The binder covered a broad surface of a nitrilase, running from an exposed strand edge across a largely hydrophobic patch to a loop region rich in tyrosines and acidic residues. It was a 94-residue minibinder that paired its first strand with that edge and laid three helices over the rest. All structures and binding outcomes here were computed, and none was measured at the bench.

Target sequence: MYLGEGDGSTLTVVDTPYGKMGSLICWENYMPLARTALYAKGVKLYIAPTADSREEWQATMKHIALEGRCFVIGCNQYVEKNMYPTDLNYYKELDAEPEIMCPGGSCIVDPFGKYVAGPIFNKEEMLIADLDLEKIVLSRLDFDSEGHYSRPDVFELIVHE

Starting binder: MRVAIFQSREAMRRARAVAIPALREYERRDDDDDDDDRRRRFRRLLMMWHLMMSVGVVLVDDDDDDDDDDDYEEIFEEVFKLVMRRIDRFFRRS

Predicted complex (target, then binder):
């Protein structure tokens, strides 16, 4: 099983009518250089799927929103054992598992590090948020209105493809 | 703009409808008696399922409704492709 293996050709953002969108999953979000690669490509909507329901993951969601000055959409679904399709491979293995398989943790965080929806734990619920994309511009004026924090005279990121 | 994260059963239904063939490509039933190997495969499958439920993330433009269903589906497709690219790398077998 290969975790985190591969080259940098998959560290991409996609254009949407609402701005550039990027995603890292699970432990990839702990890789500072992977996050920086997405920031350098102008991500505005950062999708972060995970299965980690620990409180520490919420700190990671807020940090990414602050660090990248982007909206973070943390997808971590609340899952009960009876929600899985009955035709799932290894379905009988669920017999030995607890009723609550994942307590959840889905959230939406704005570029100032504030929750605009969630986090939601221990219940099945739809999260909905209206995103004010001007917050991205405002947050980047507040953080680095002169662009000094990039320091291209000191740092160069090289992503091998 | 508006973003939604659908509740678990709807996200699971979407994952099953669009992603289950890809999940089955990464699934494997090995003929072995080692409970640790079987448990690891089980946990890997659950992890892949959990990540695939990110297809329940939806972006909606709330200031124009000329053809809301088409806009909705196109953006949904982009989220799905983006996340699948990460999942495929994360669970690649060789």
């Amino acid at each position: 099983m290969y975790l985190g293996e591969g080259d940098g050709s998959t560290l991409t953002v996609v254009d949407t009518p609402y701005g550039k969108m990027g995603s890292l999953i699970c432990w990839e979000n702990y890789m500072p250089l992977a996050r920086t690669a997405l920031y350098a490509k102008g991500v505005k909507l950062y999708i972060a799927p995970t299965a980690d329901s620990r409180e520490e993951w919420q700190a990671t969601m807020k940090h990414i929103a602050l660090e990248g000055r982007c909206f973070v959409i943390g997808c971590n679904q609340y899952v009960e054992k009876n929600m899985y399709p009955t035709d799932l491979n290894y379905y009988k293995e669920l017999d030995a598992e607890p009723e609550i398989m994942c307590p959840g943790g889905s959230c939406i965080v704005d570029p100032f590090g504030k929750y605009v929806a969630g986090p939601i734990f221990n219940k099945e619920e739809m999260l909905i948020a209206d995103l004010d994309l001007e917050k991205i511009v405002l947050s980047r004026l507040d953080f680095d209105s002169e662009g000094h924090y990039s320091r291209p005279d000191v740092f160069e990121l090289i992503v091998h493809e | 703009m508006r973003v939604a994260i659908f509740q678990s059963r709807e996200a699971m239904r979407r994952a099953r409808a669009v992603a289950i063939p890809a999940l089955r490509e990464y699934e494997r039933r090995d003929d072995d008696d080692d409970d640790d190997d079987r448990r690891r495969r089980f946990r890997r499958l659950l992890m892949m399922w959990h990540l695939m439920m990110s297809v329940g993330v939806v972006l909606v433009d709330d200031d124009d409704d000329d053809d809301d269903d088409d806009d909705y589906e196109e953006i949904f497709e982009e989220v799905f492709k983006l996340v699948m690219r990460r999942i495929d790398r994360f669970f690649r077998r060789s």

Each mutant carried a set of binder swaps and was compared with the reference, the best design up to that point.

The first mutant was S54->F + V57->W + R86->L. S54 had touched target P49 and C75, V57 had touched target I73 and C75, and R86 had bonded to target T10 and E28. With these swaps, the predicted complex was far weaker. F54 kept the serine's neighbours, W57 reached target M21 and I47, and L86 made only nonpolar contacts. The two large rings may have crowded a surface suited to small side chains.

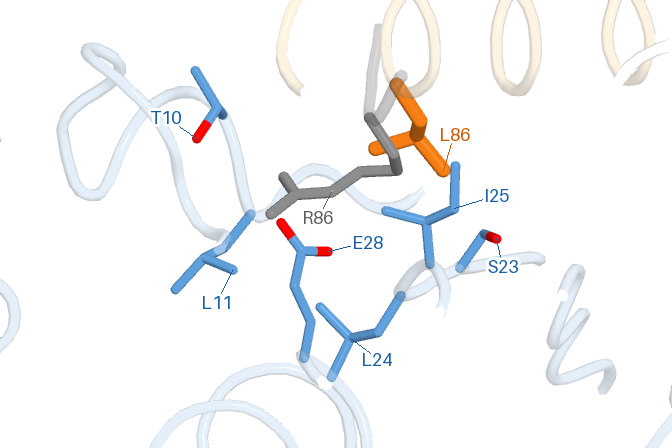
R86->L beside target T10, S23, I25 and E28, with the old side chain gray, the new one orange and the target blue. Throughout, dashed lines are the polar contacts of just the one model drawn; a bond that most other predictions lack is treated as absent in the text.

In M12->F + H50->M + S54->F, M12 had rested on target M83 and P85, H50 had hydrogen-bonded to target T50, N76 and Q77, and S54 had faced target P49 and C75. Predicted binding was severely impaired. F12 added target Y84, but M50 lost the hydrogen bonds and lay against target I25. Lost polarity at 50 or bulk at 54 could each have contributed.

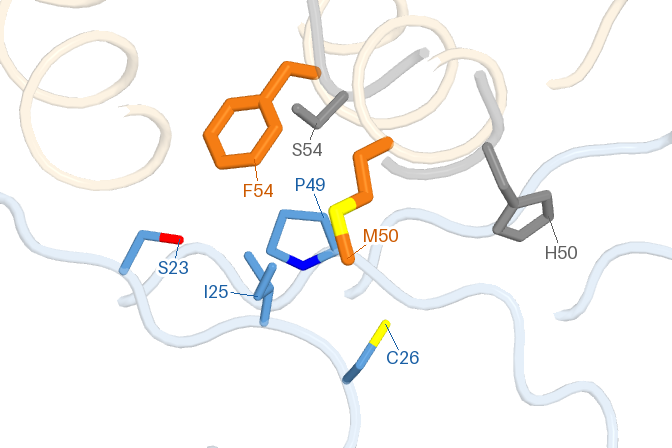
H50->M and S54->F near target S23, I25, C26 and P49, with the old binder overlaid on the new pose.

R2->K + R38->M + M47->Q altered salt bridges from R2 to target D130 and from R38 to target E93, along with M47's contact with target A51. The mutant was predicted to bind about as well as the reference. K2 kept its bridge, M38 still lay on target Y90 and E93, and Q47 found no stable partner. The charge at 38 and the contact at 47 seemed dispensable.

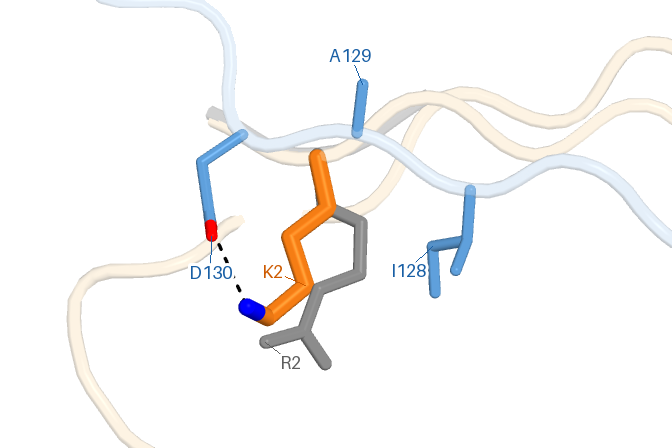
R2->K beside target I128, A129 and D130.

W49->I + H50->I + S94->N replaced the ring lying on target Y84 and P85, the histidine bonded to target T50, N76 and Q77, and a terminal serine with no lasting contact. Of the two designs, the reference was by far the better predicted binder. The mutant could not be placed reliably, so its contacts were unknown. Losing an aromatic face and a polar neighbour together was a plausible cause.

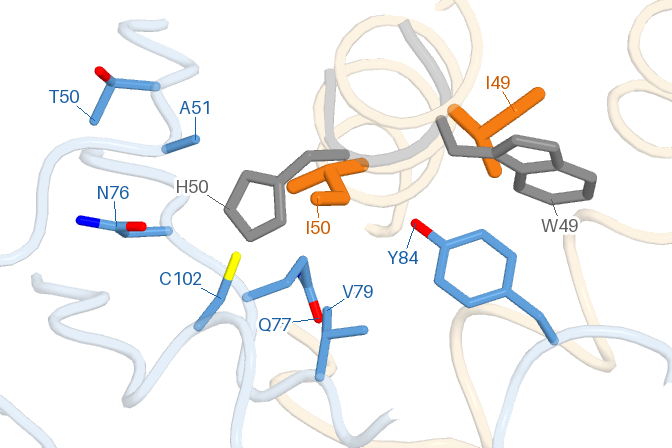
H50->I and W49->I with target T50, N76, Q77 and Y84.

M12->E + H50->E + R92->A again changed the methionine on target M83 and P85 and the hydrogen-bonding histidine, while R92 had no regular partner. The computed call was essentially no change. E12 only grazed target M83, A92 met target E5, and E50 hydrogen-bonded to target Y84. Position 50 apparently accepted a different polar side chain with a different partner.

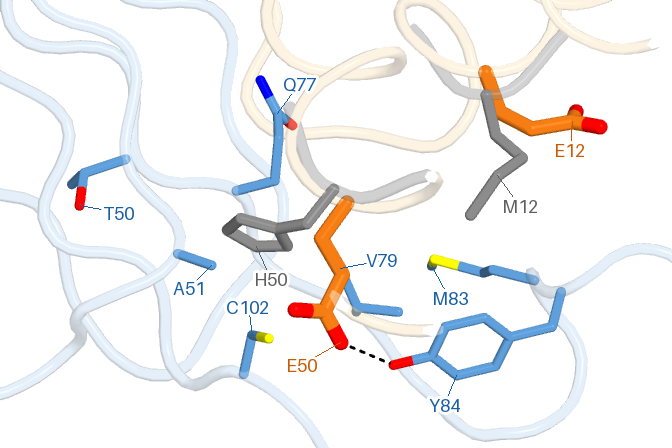
H50->E and M12->E among target Q77, M83, Y84 and C102.

In W49->Y + R86->G, the tryptophan had covered target Y84 and P85, and the arginine had bonded to target T10 and E28. Bearing these swaps, the binder was predicted to bind more strongly, and it became the reference. Y49 lay on target P85 and L88, while G86 scarcely reached the target. In this design binder R89 took over the bonds to target T10 and E28, so removing R86 may have made room for a better-placed arginine. Neither swap was tested alone here.

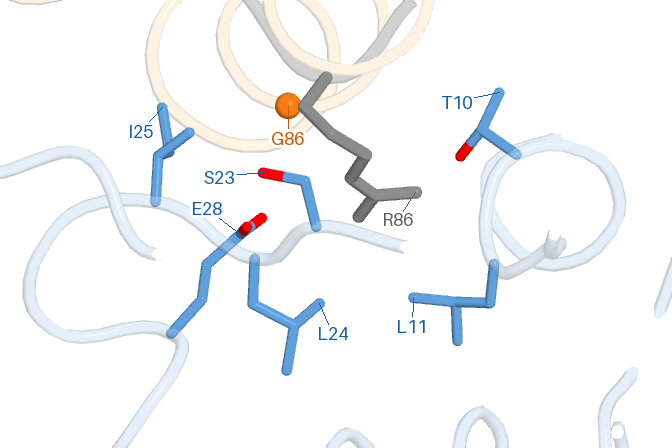
R86->G beside target T10, I25 and E28.

I87->Y + R89->S changed an isoleucine that brushed target I25 and the arginine now bonded to target T10 and E28. With these introduced, the modelled complex was much weaker. Y87 gained nothing, and S89 merely skimmed target L3, G4 and G6. With R86 already gone, this helix had probably lost its charged anchor.

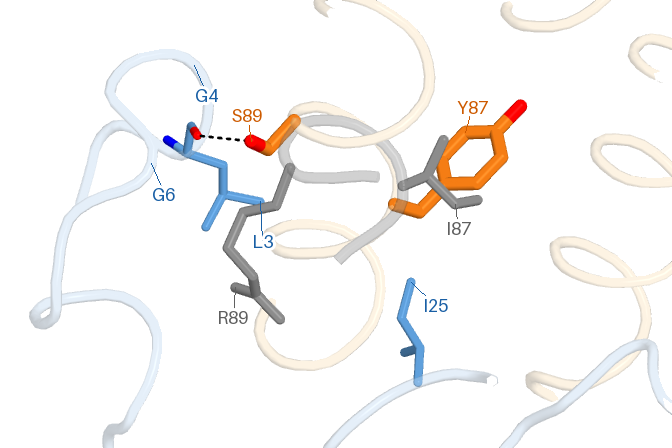
R89->S and I87->Y near target L3, G4, G6 and I25, with the old binder overlaid on the new pose.

In A4->L + F6->P + V60->K, A4 had lightly touched target M126 to I128, F6 had contacted target M126 and made a backbone hydrogen bond to target Q77, and V60 had grazed target Y18. Predicted binding improved, and this mutant became the reference. L4 took up the contact with target M126, and P6 kept the backbone bond. K60 stayed peripheral, though binder D61 gained a hydrogen bond to target Y18. Leucine may have covered the strand better while proline stiffened the following loop, but their shares could not be separated.

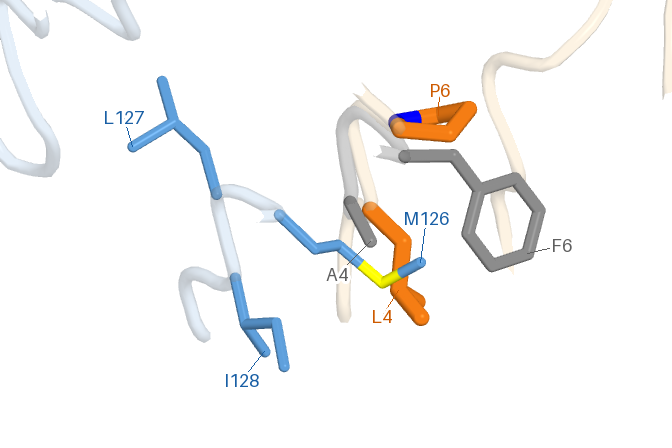
F6->P and A4->L along target M126, L127 and I128.

M1->T + L51->V shortened two side chains: M1 had touched target Y18, L45, L131 and L133, and L51 had touched target I25, C26, P49 and T50. The prediction was for much the same binding. T1 retained the backbone pairing with target L131, and V51 still reached target I25 and P49. Those surviving contacts were apparently enough.

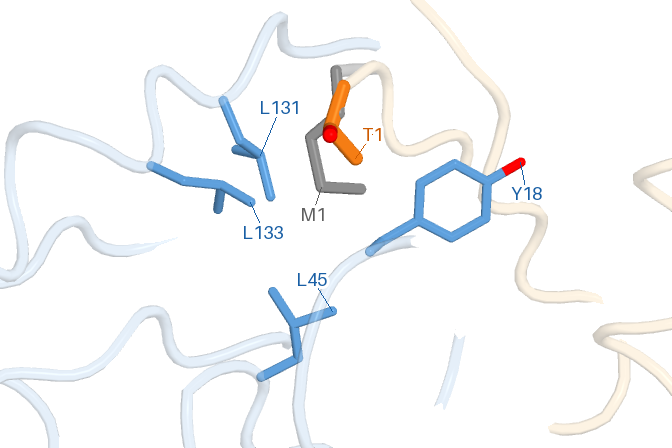
M1->T among target Y18, L45, L131 and L133.

In A11->K + F42->I + L45->Q, A11 had just reached target Q77, F42 had spanned target Y90, E93, L94 and E97, and L45 had lain on target L88 and Y90. The reference was the better predicted binder by a wide margin. I42 lost target L94 and E97, Q45 lost target L88, and K11 met target M126. Thinner hydrophobic cover around target Y90 was a likely cause, although the lysine may also have disturbed the binder's nearby S8, which lost contacts.

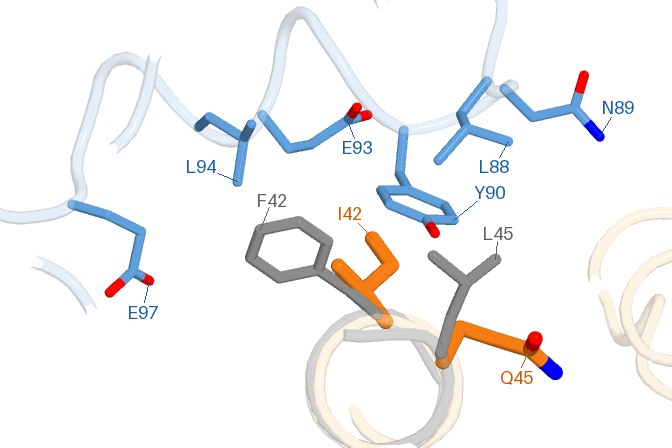
F42->I and L45->Q against target L88, Y90, L94 and E97.

In Q7->D + H50->R, Q7 had hydrogen-bonded to target S106 beside target E124 and E125, and H50 was by then bonded to target Y84. The predicted call was no real change. D7 sat near the like charge of target E124, while R50 kept the bond to target Y84. As with glutamate, hydrogen bonding at 50 seemed to matter more than charge.

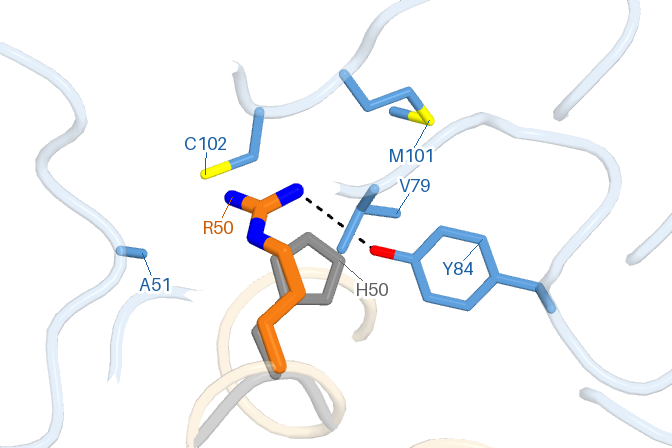
H50->R near target V79, Y84 and C102.

P6->A + L51->R replaced the proline whose backbone bonded to target Q77 and the leucine seated on target I25, C26, P49 and T50. With these swaps, the binder was expected to bind far less strongly. A6 touched target M126 but lost the bond, and R51 left the patch, only brushing target A51. A long charged side chain probably could not fit that largely nonpolar site, and the loop may also have loosened.

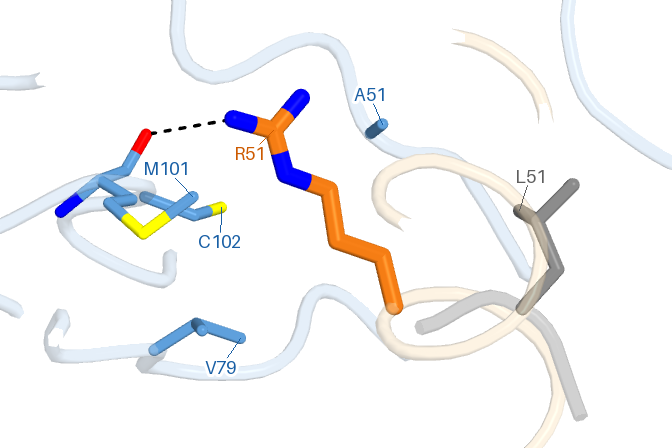
L51->R near target A51, V79, M101 and C102, with the old binder overlaid on the new pose.

R16->E + L51->F changed the same leucine and an arginine salt-bridged to target D87. The predicted complex was weaker. F51 kept all the leucine's partners, whereas E16 put a negative charge next to target D87. Repulsion was the simpler explanation, though strain from the larger ring could not be excluded.

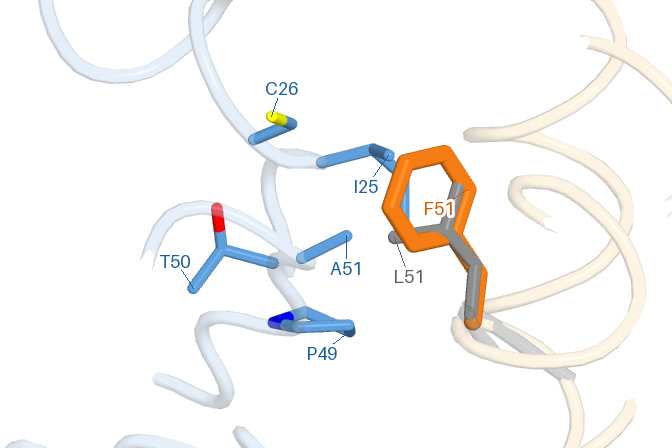
L51->F against target I25, C26, P49 and T50.

In M12->D + Y49->W + D61->P, M12 had touched target V79, M83 and Y84, Y49 had covered target Y84 and P85, and D61 had hydrogen-bonded to target Y18. Computed binding was impaired. W49 kept the same partners, but D12 lost contact, P61 lost the hydrogen bonds, and binder R16 lost its salt bridge. Since glutamate at 12 had been tolerated earlier, an acid there was not a sufficient explanation.

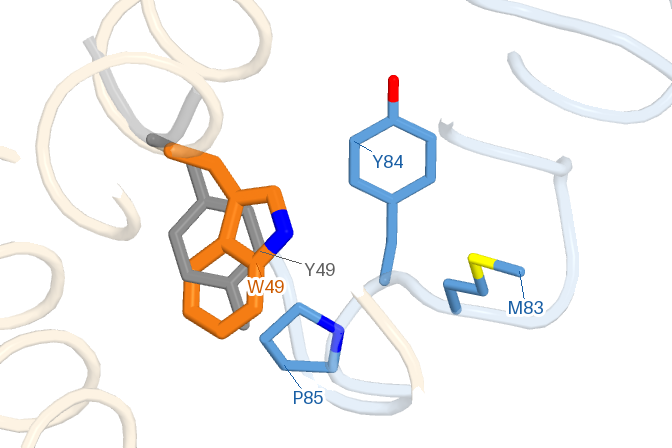
Y49->W beside target M83, Y84 and P85.

P6->E + R9->E replaced the proline bonded to target Q77 and an arginine that touched target M83 and salt-bridged to target E124. This mutant was predicted to bind worse. E6 touched target M126 without the backbone bond, E9 had no stable contact, and binder S8 lost several partners. Added negative charge probably pushed this segment away from target E124 and E125.

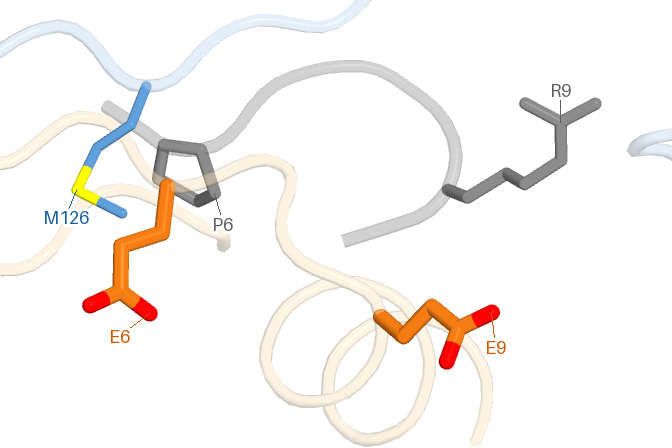
R9->E and P6->E with target M126, the old binder overlaid on the new pose.

The best design overall carried A4->L + F6->P + W49->Y + V60->K + R86->G. It was predicted to bind far better than the start, with a confidently modelled interface.

Final binder: MRVLIPQSREAMRRARAVAIPALREYERRDDDDDDDDRRRRFRRLLMMYHLMMSVGVVLKDDDDDDDDDDDYEEIFEEVFKLVMRGIDRFFRRS

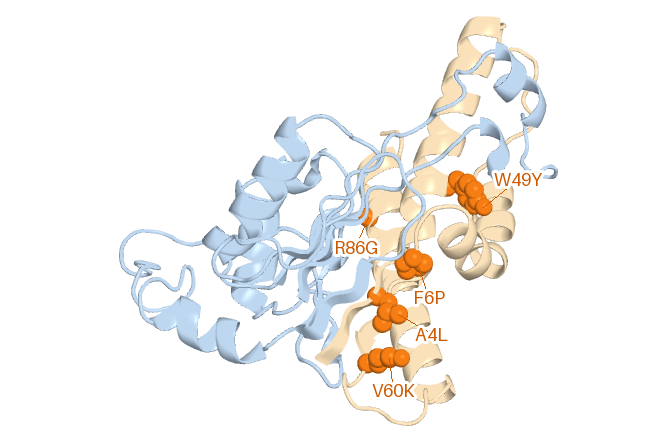
The whole final complex, with the target pale blue, the binder pale orange and the changed side chains as orange spheres.

The predictions favored a binder whose residues 1, 3 and 5 paired through the backbone with target L131, A129 and L127, followed by leucine at 4 and proline at 6. They favored hydrophobic cover from F42 and L45 around target Y90, an aromatic ring at 49 on target Y84 and P85, a hydrogen-bonding side chain at 50, and leucine or valine at 51. Arginines suited 9, 16 and 89, facing target E124, D87 and E28, with glycine at 86. The swaps to avoid were acids at 9 or 16, nonpolar residues at 50, arginine at 51, serine at 89, and large rings at 54 and 57. Because every mutant combined swaps, these preferences remained inferences.